Biochemist: What surface does the binder cover on this glutaredoxin domain-containing protein from Arcella intermedia?

The target sequence is MTSPDSFIQETLNAHPVVVFSKSWCGYCTRVKGLFTKIGVTYHDVDLEKVSNGSGIQQTLKKMTGQSTVPSVWIGKKFVGGCDDTHRLHSNGKLKELLQNAQVSSNL

The starting minibinder is SKSPRELLREARRVLGREGVREMRRVMRMMNRGMDSDDIKRDMARALSRLSRRRLRRLRRLLRRLREESRDMPLLAGYASFVISVVNTIL

Co-folded model of the target and the binder:
Amino acid sequence: MTSPDSFIQETLNAHPVVVFSKSWCGYCTRVKGLFTKIGVTYHDVDLEKVSNGSGIQQTLKKMTGQSTVPSVWIGKKFVGGCDDTHRLHSNGKLKELLQNAQVSSNL
Amino acid sequence: SKSPRELLREARRVLGREGVREMRRVMRMMNRGMDSDDIKRDMARALSRLSRRRLRRLRRLLRRLREESRDMPLLAGYASFVISVVNTIL
């Protein structure tokens, strides 16, 4: 059994783009749809399916101040939620973050 | 067979006007991606106003909705979550 801290670090180390999400969360669906649209490969962590998803969400809150999903991470850096990610997309900053993390996109 | 829209209309009839209002509030919590335990608590409170007979009918409708909405993951996920809460009450 991996602690929430260890699980998060291992996940972020293994994947350049990570979305912590829930299947019934509309904003989660929207941000995943954005990544698919722009050709970004992302790792989805469904907090309803992993062991201790509530503990993981609590730990993400402690790390970032954001208590909700989606929790979006690029190159091990916290991006924010759905609105934050879309705002970075609309102002060109998301492309820069993806490039810095060596992530392919259609941007 | 019934469409997801028809199944939703029937589920709303089972919930009644007050039930629909309460479930809309809970749906906003779900869409915001709030903590699952907080959502389950609020949802269980709202659904506990229904008789056991109505809860069983709601569950049947939601199981059919999930089946008919396999190509709509958000709707199917919503149905699955509500079914899980109904199961804790029944």

Structural biologist: It covers the target's loop from K22 to C25, with its aromatic W24, and the adjoining helix at G26 and Y27. Target E48, Q57 and V69 also border the site. All structures and binding effects here are calculated, and would need experiments to confirm them.

Biochemist: What does M34L+D35E+Y78F+F81Y do to the binder's loop after helix 2 and to helix 5?

Structural biologist: It gives a large predicted loss, with no reliable pose. At the start, M34's backbone hydrogen-bonds to target K22, D35 bonds to target S54, Y78 grazes target W24 and F81 rests against it. No single replacement can be blamed, and the start remains the baseline.

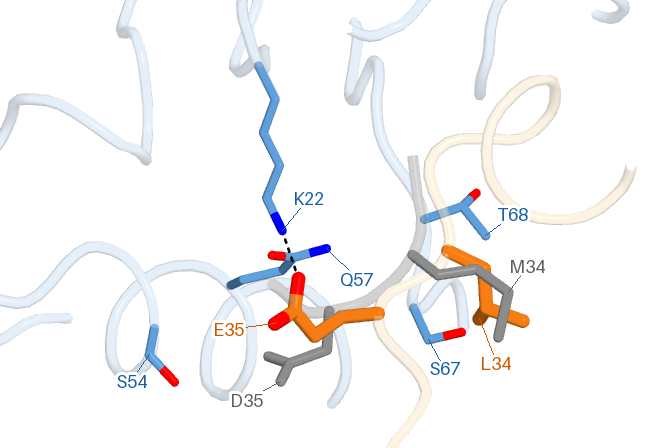
M34L+D35E near target K22, S54, Q57, S67 and T68, with old side chains gray, new ones orange and target residues blue. Here and below, any dashes link polar atoms that lie close in one sampled model; the description keeps to bonds found in a majority of the models.

Biochemist: And R49K+Y78Q, in helices 3 and 5?

Structural biologist: That is a large predicted gain, and both replacements enter the baseline. Where tyrosine hardly reached target W24, glutamine lies against it and hydrogen-bonds to its backbone. Binder N31 also gains packing on target G26 and a backbone bond with target Y27. Position 49 makes no lasting contact, so the flexible amide at 78 is the likelier cause, though it is not isolated.

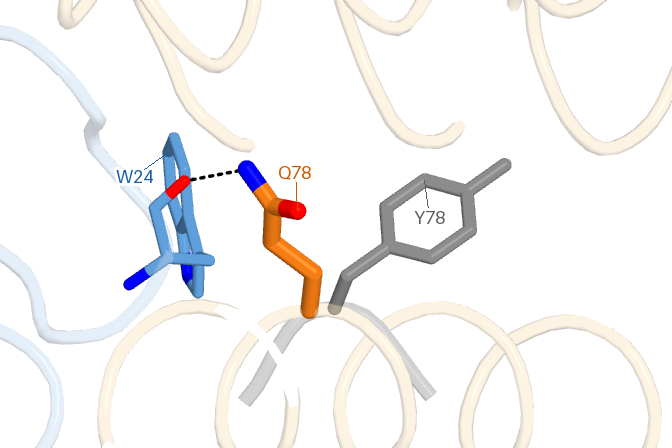
Y78Q beside target W24.

Biochemist: How does M30W+G77F fare, in helices 2 and 5?

Structural biologist: The predicted loss is large, and no convincing pose emerges. M30 lies against target W24, while G77 skims target S23 and W24. Added aromatic bulk may crowd that loop.

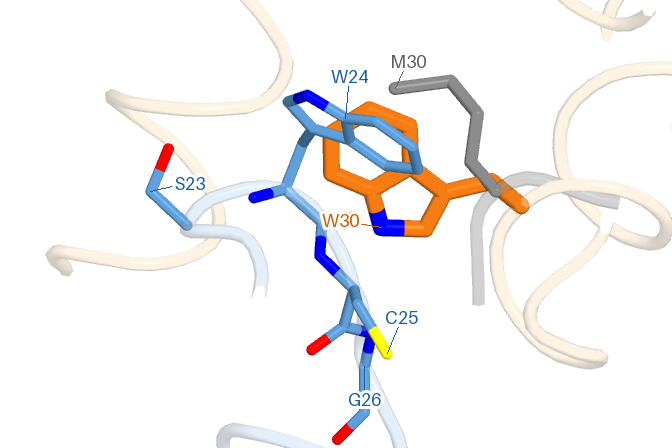
M30W overlaid on the earlier design's pose, with target S23, W24, C25 and G26.

Biochemist: What about R32V+D35N+S36N+L74F, spanning helix 2, the loop and helices 3 and 5?

Structural biologist: It brings a large predicted loss. V32 gains packing on target Y27, N35 still only brushes target K22, and N36 keeps the bonds to target K22 and E48. But F74 loses leucine's contact with target T29, and binder Q78 loses its hydrogen bond. The rigid ring may shift helix 5.

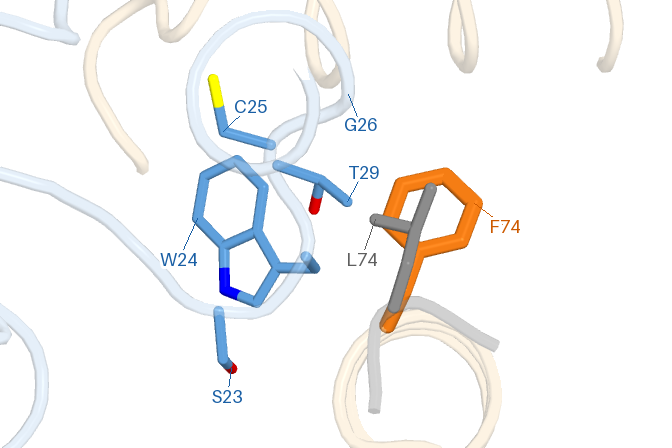
L74F with target S23, W24, C25, G26 and T29.

Biochemist: Suppose we take N31H+M34S, in helix 2 and the loop?

Structural biologist: Expect a large predicted loss. Histidine packs against target G26 and Y27 and bonds with both through its backbone, but asparagine's side-chain bond to the G26 backbone disappears. That bond may matter more than extra packing. Position 34 stays peripheral.

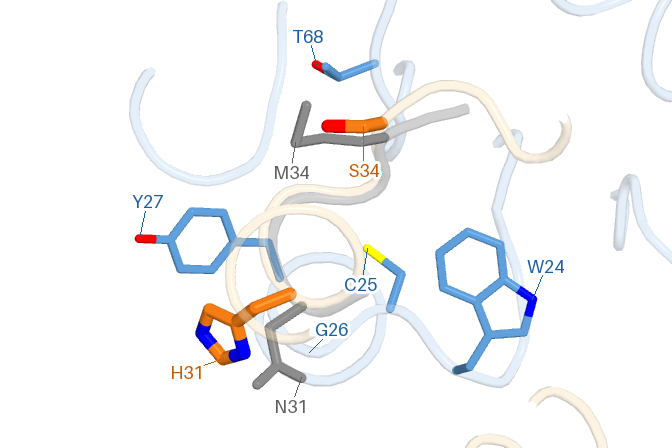
N31H+M34S near target W24, C25, G26, Y27 and T68.

Biochemist: How does N31Q+L74M compare, in helices 2 and 5?

Structural biologist: It comes out as a predicted loss. Glutamine keeps the amide but, perhaps because it is longer, misses the side-chain bond to target G26. Methionine touches only target W24, whereas leucine also covers target C25, G26 and T29.

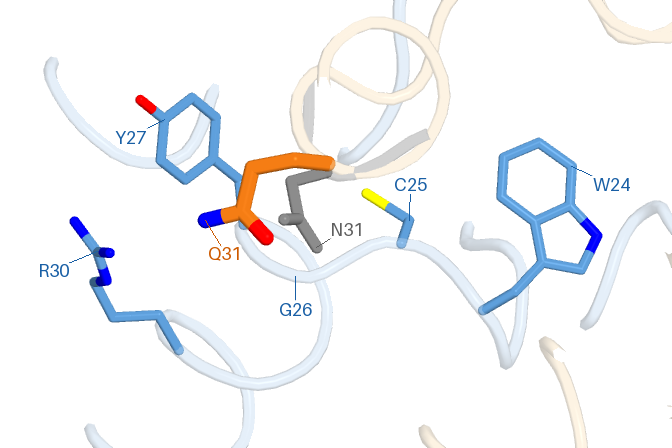
N31Q with target W24, C25, G26, Y27 and R30.

Biochemist: And N31L+D35T, in helix 2 and the loop?

Structural biologist: A large predicted loss follows, without a dependable pose. Leucine resembles asparagine in size, but its side chain cannot hydrogen-bond to target G26. D35 only grazes target K22, making position 31 the stronger suspect.

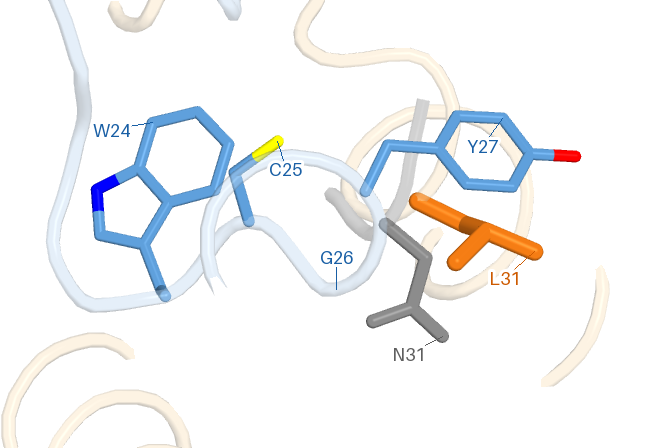
N31L with target W24, C25, G26 and Y27.

Biochemist: What happens with M30Q+R32T in helix 2, together with L74Y+F81Y in helix 5?

Structural biologist: The design shows a large predicted loss, and its placement is uncertain. M30, L74 and F81 all meet target W24, while R32 is marginal. Polar groups may suit this hydrophobic cluster poorly.

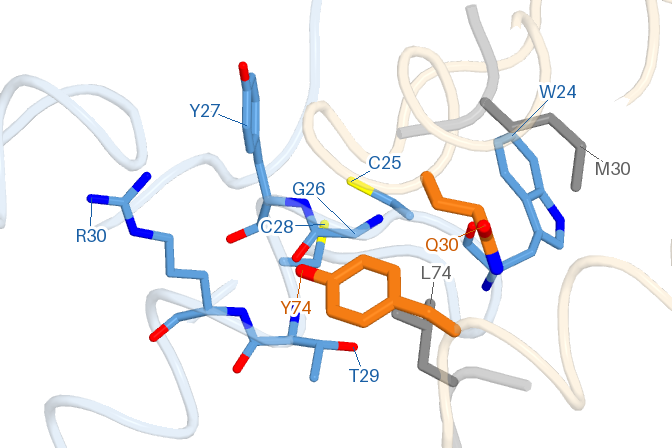
L74Y+M30Q overlaid on the earlier design's pose, with target W24 through R30.

Biochemist: Where does M27I+R64Q+E67R+G77S leave us, across helices 2, 4 and 5?

Structural biologist: With a predicted gain, and all four join the baseline. Serine settles against target S23 and W24, which glycine hardly touched. It may fill a small gap, and generally suits helices better than glycine. The others make no persistent target contact, but could contribute through the fold.

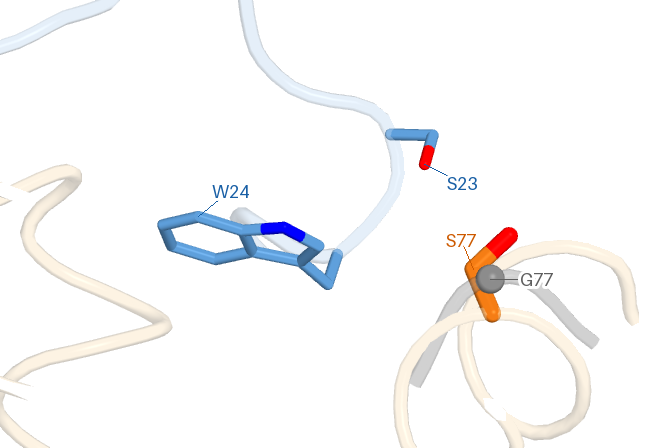
G77S beside target S23 and W24.

Biochemist: What of the binder's S69V+D71E, in helix 4 and the following loop?

Structural biologist: Predicted binding is essentially unchanged, so the baseline stands. Neither position engages the target steadily, before or after.

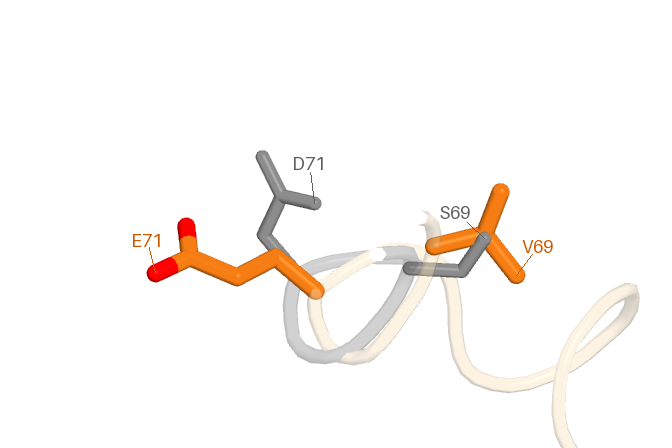
S69V+D71E, with no target residue near enough to draw.

Biochemist: And G33Y+S77T, in the loop and helix 5?

Structural biologist: Here the predicted loss is large, with no trustworthy pose. G33 bonds backbone to backbone with target V69, an approach that may leave no room for a ring. Threonine also adds a branch where serine meets target S23 and W24.

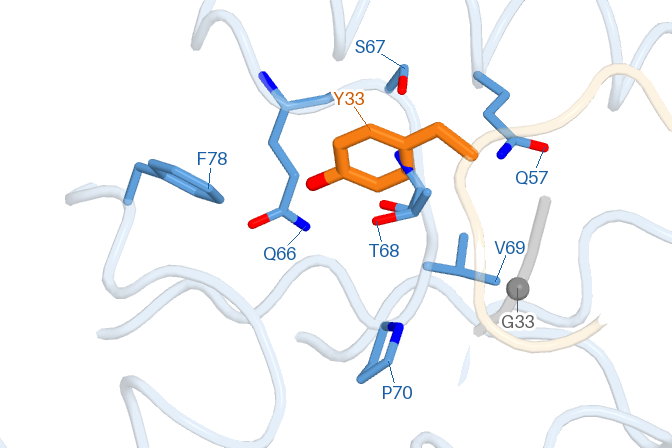
G33Y overlaid on the earlier design's pose, with target Q57, Q66 through P70, and F78.

Biochemist: How about M30L+G33N+M34I+D35V, in helix 2 and the loop?

Structural biologist: These produce a large predicted loss and an unresolved pose. M34 and D35 touch the target only lightly, but M30 meets target W24 and G33 bonds to target V69. Losing glycine and adding branched residues may restrict the loop's shape.

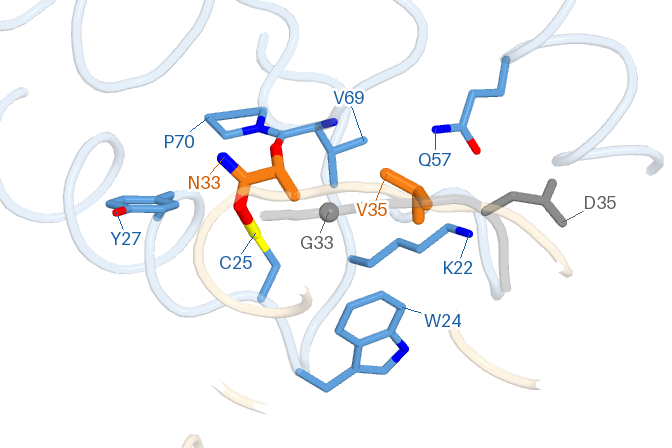
G33N+D35V near target K22, W24, C25, Y27, Q57, V69 and P70.

Biochemist: What comes of G19L+N31Q+S36A+V86I, in helices 2, 3 and 5?

Structural biologist: The result is a large predicted loss. Q31 again lacks the side-chain bond to target G26. Alanine contacts target W24 but has no hydroxyl to retain serine's bonds to target K22 and E48. Those missing bonds plausibly explain it, since positions 19 and 86 have no steady contact.

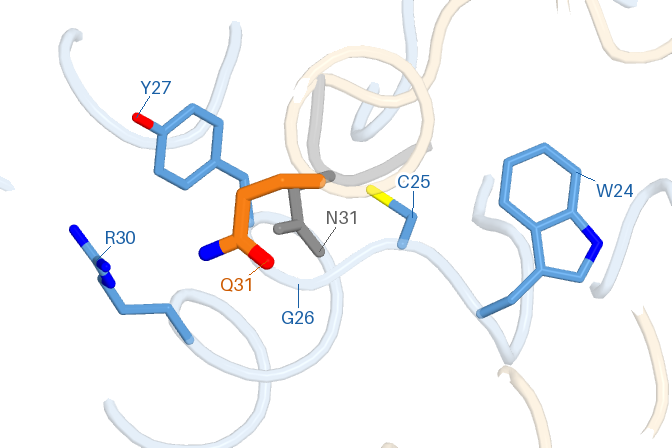
N31Q among target W24, C25, G26, Y27 and R30.

Biochemist: And G33W+Q78K, in the loop and helix 5?

Structural biologist: That pair gives a large predicted loss, with no credible pose. Tryptophan may obstruct glycine's approach to target V69, while lysine puts a charge where a neutral amide bonds to target W24.

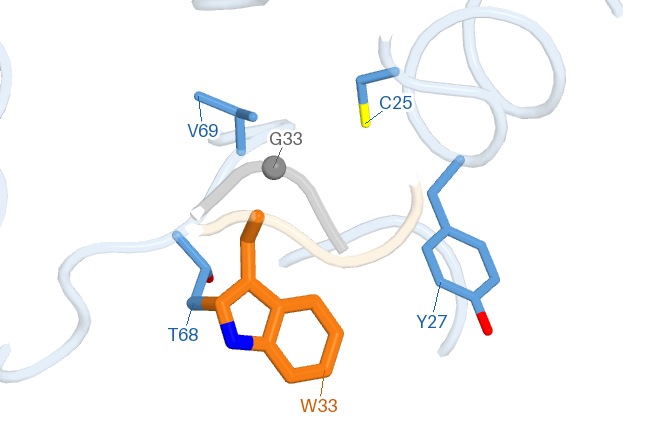
G33W with target C25, Y27, T68 and V69.

Biochemist: What does M30S+S36W do, in helices 2 and 3?

Structural biologist: It causes a large predicted loss, leaving the binding position unclear. Serine offers little of methionine's hydrophobic surface to target W24, and tryptophan is bulky for the polar site between target K22 and E48.

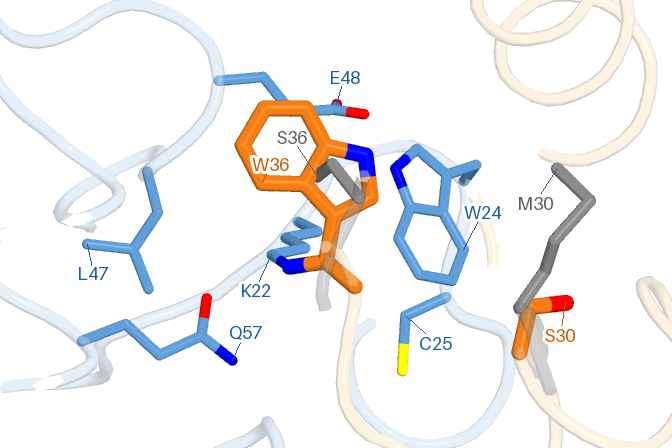
S36W+M30S near target K22, W24, C25, L47, E48 and Q57.

Biochemist: How does N31R+R32Q+S77N+F81M behave, in helices 2 and 5?

Structural biologist: Its predicted loss is large. N77 adds a hydrogen bond to the backbone of target S23, while Q32 and M81 keep their contacts with target Y27 and W24, respectively. R31, however, loses the side-chain bond and packing at target G26, which may outweigh the new bond.

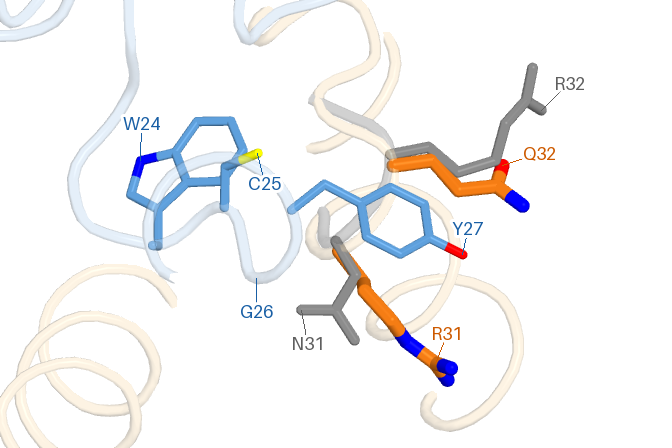
N31R+R32Q with target W24, C25, G26 and Y27.

Biochemist: And M30F+G33L+L74S+S77T, across helix 2, the loop and helix 5?

Structural biologist: A large predicted loss results, and no pose is reliable. M30, L74 and S77 all border target W24, and G33 bonds to target V69. Shrinking 74 while enlarging the others may spoil the fit.

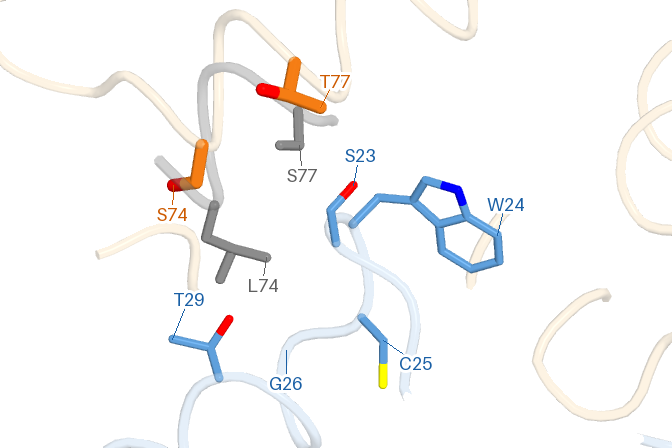
L74S+S77T overlaid on the earlier design's pose, with target S23, W24, C25, G26 and T29.

Biochemist: Which design is best overall?

Structural biologist: The one carrying M27I+R49K+R64Q+E67R+G77S+Y78Q, a large predicted gain over the start, with a confidently modelled interface.

Its sequence is SKSPRELLREARRVLGREGVREMRRVIRMMNRGMDSDDIKRDMARALSKLSRRRLRRLRRLLRQLRRESRDMPLLASQASFVISVVNTIL

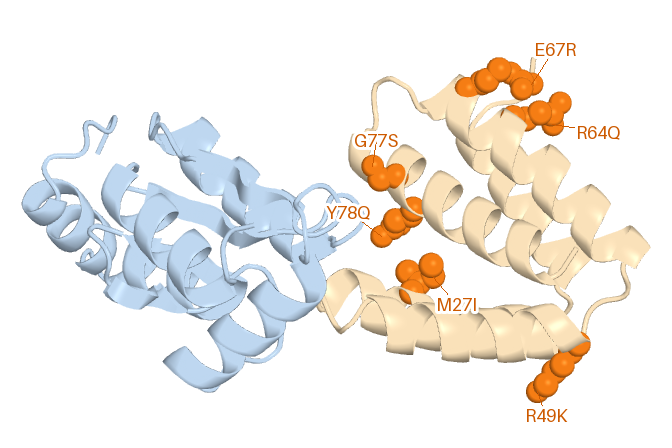
The final complex, with the target pale blue, the binder pale orange and side chains that differ from the start as orange spheres.

Biochemist: So what does this target want from a binder?

Structural biologist: The predictions favor surrounding target W24 with hydrophobic M30, I39, L74 and F81, a small serine at 77, and a glutamine at 78 that bonds to its backbone. They also favor a short amide at 31 for the backbone of target G26, R32 against target Y27, glycine at 33 for the approach to target V69, and a small polar residue at 36 for target K22 and E48.

Because replacements came in groups, individual preferences remain inferences. Still, the predictions argue against adding a side chain at 33, reshaping M30 or L74, putting aromatic bulk at 36 or 77, and trading N31's hydrogen bond for more packing.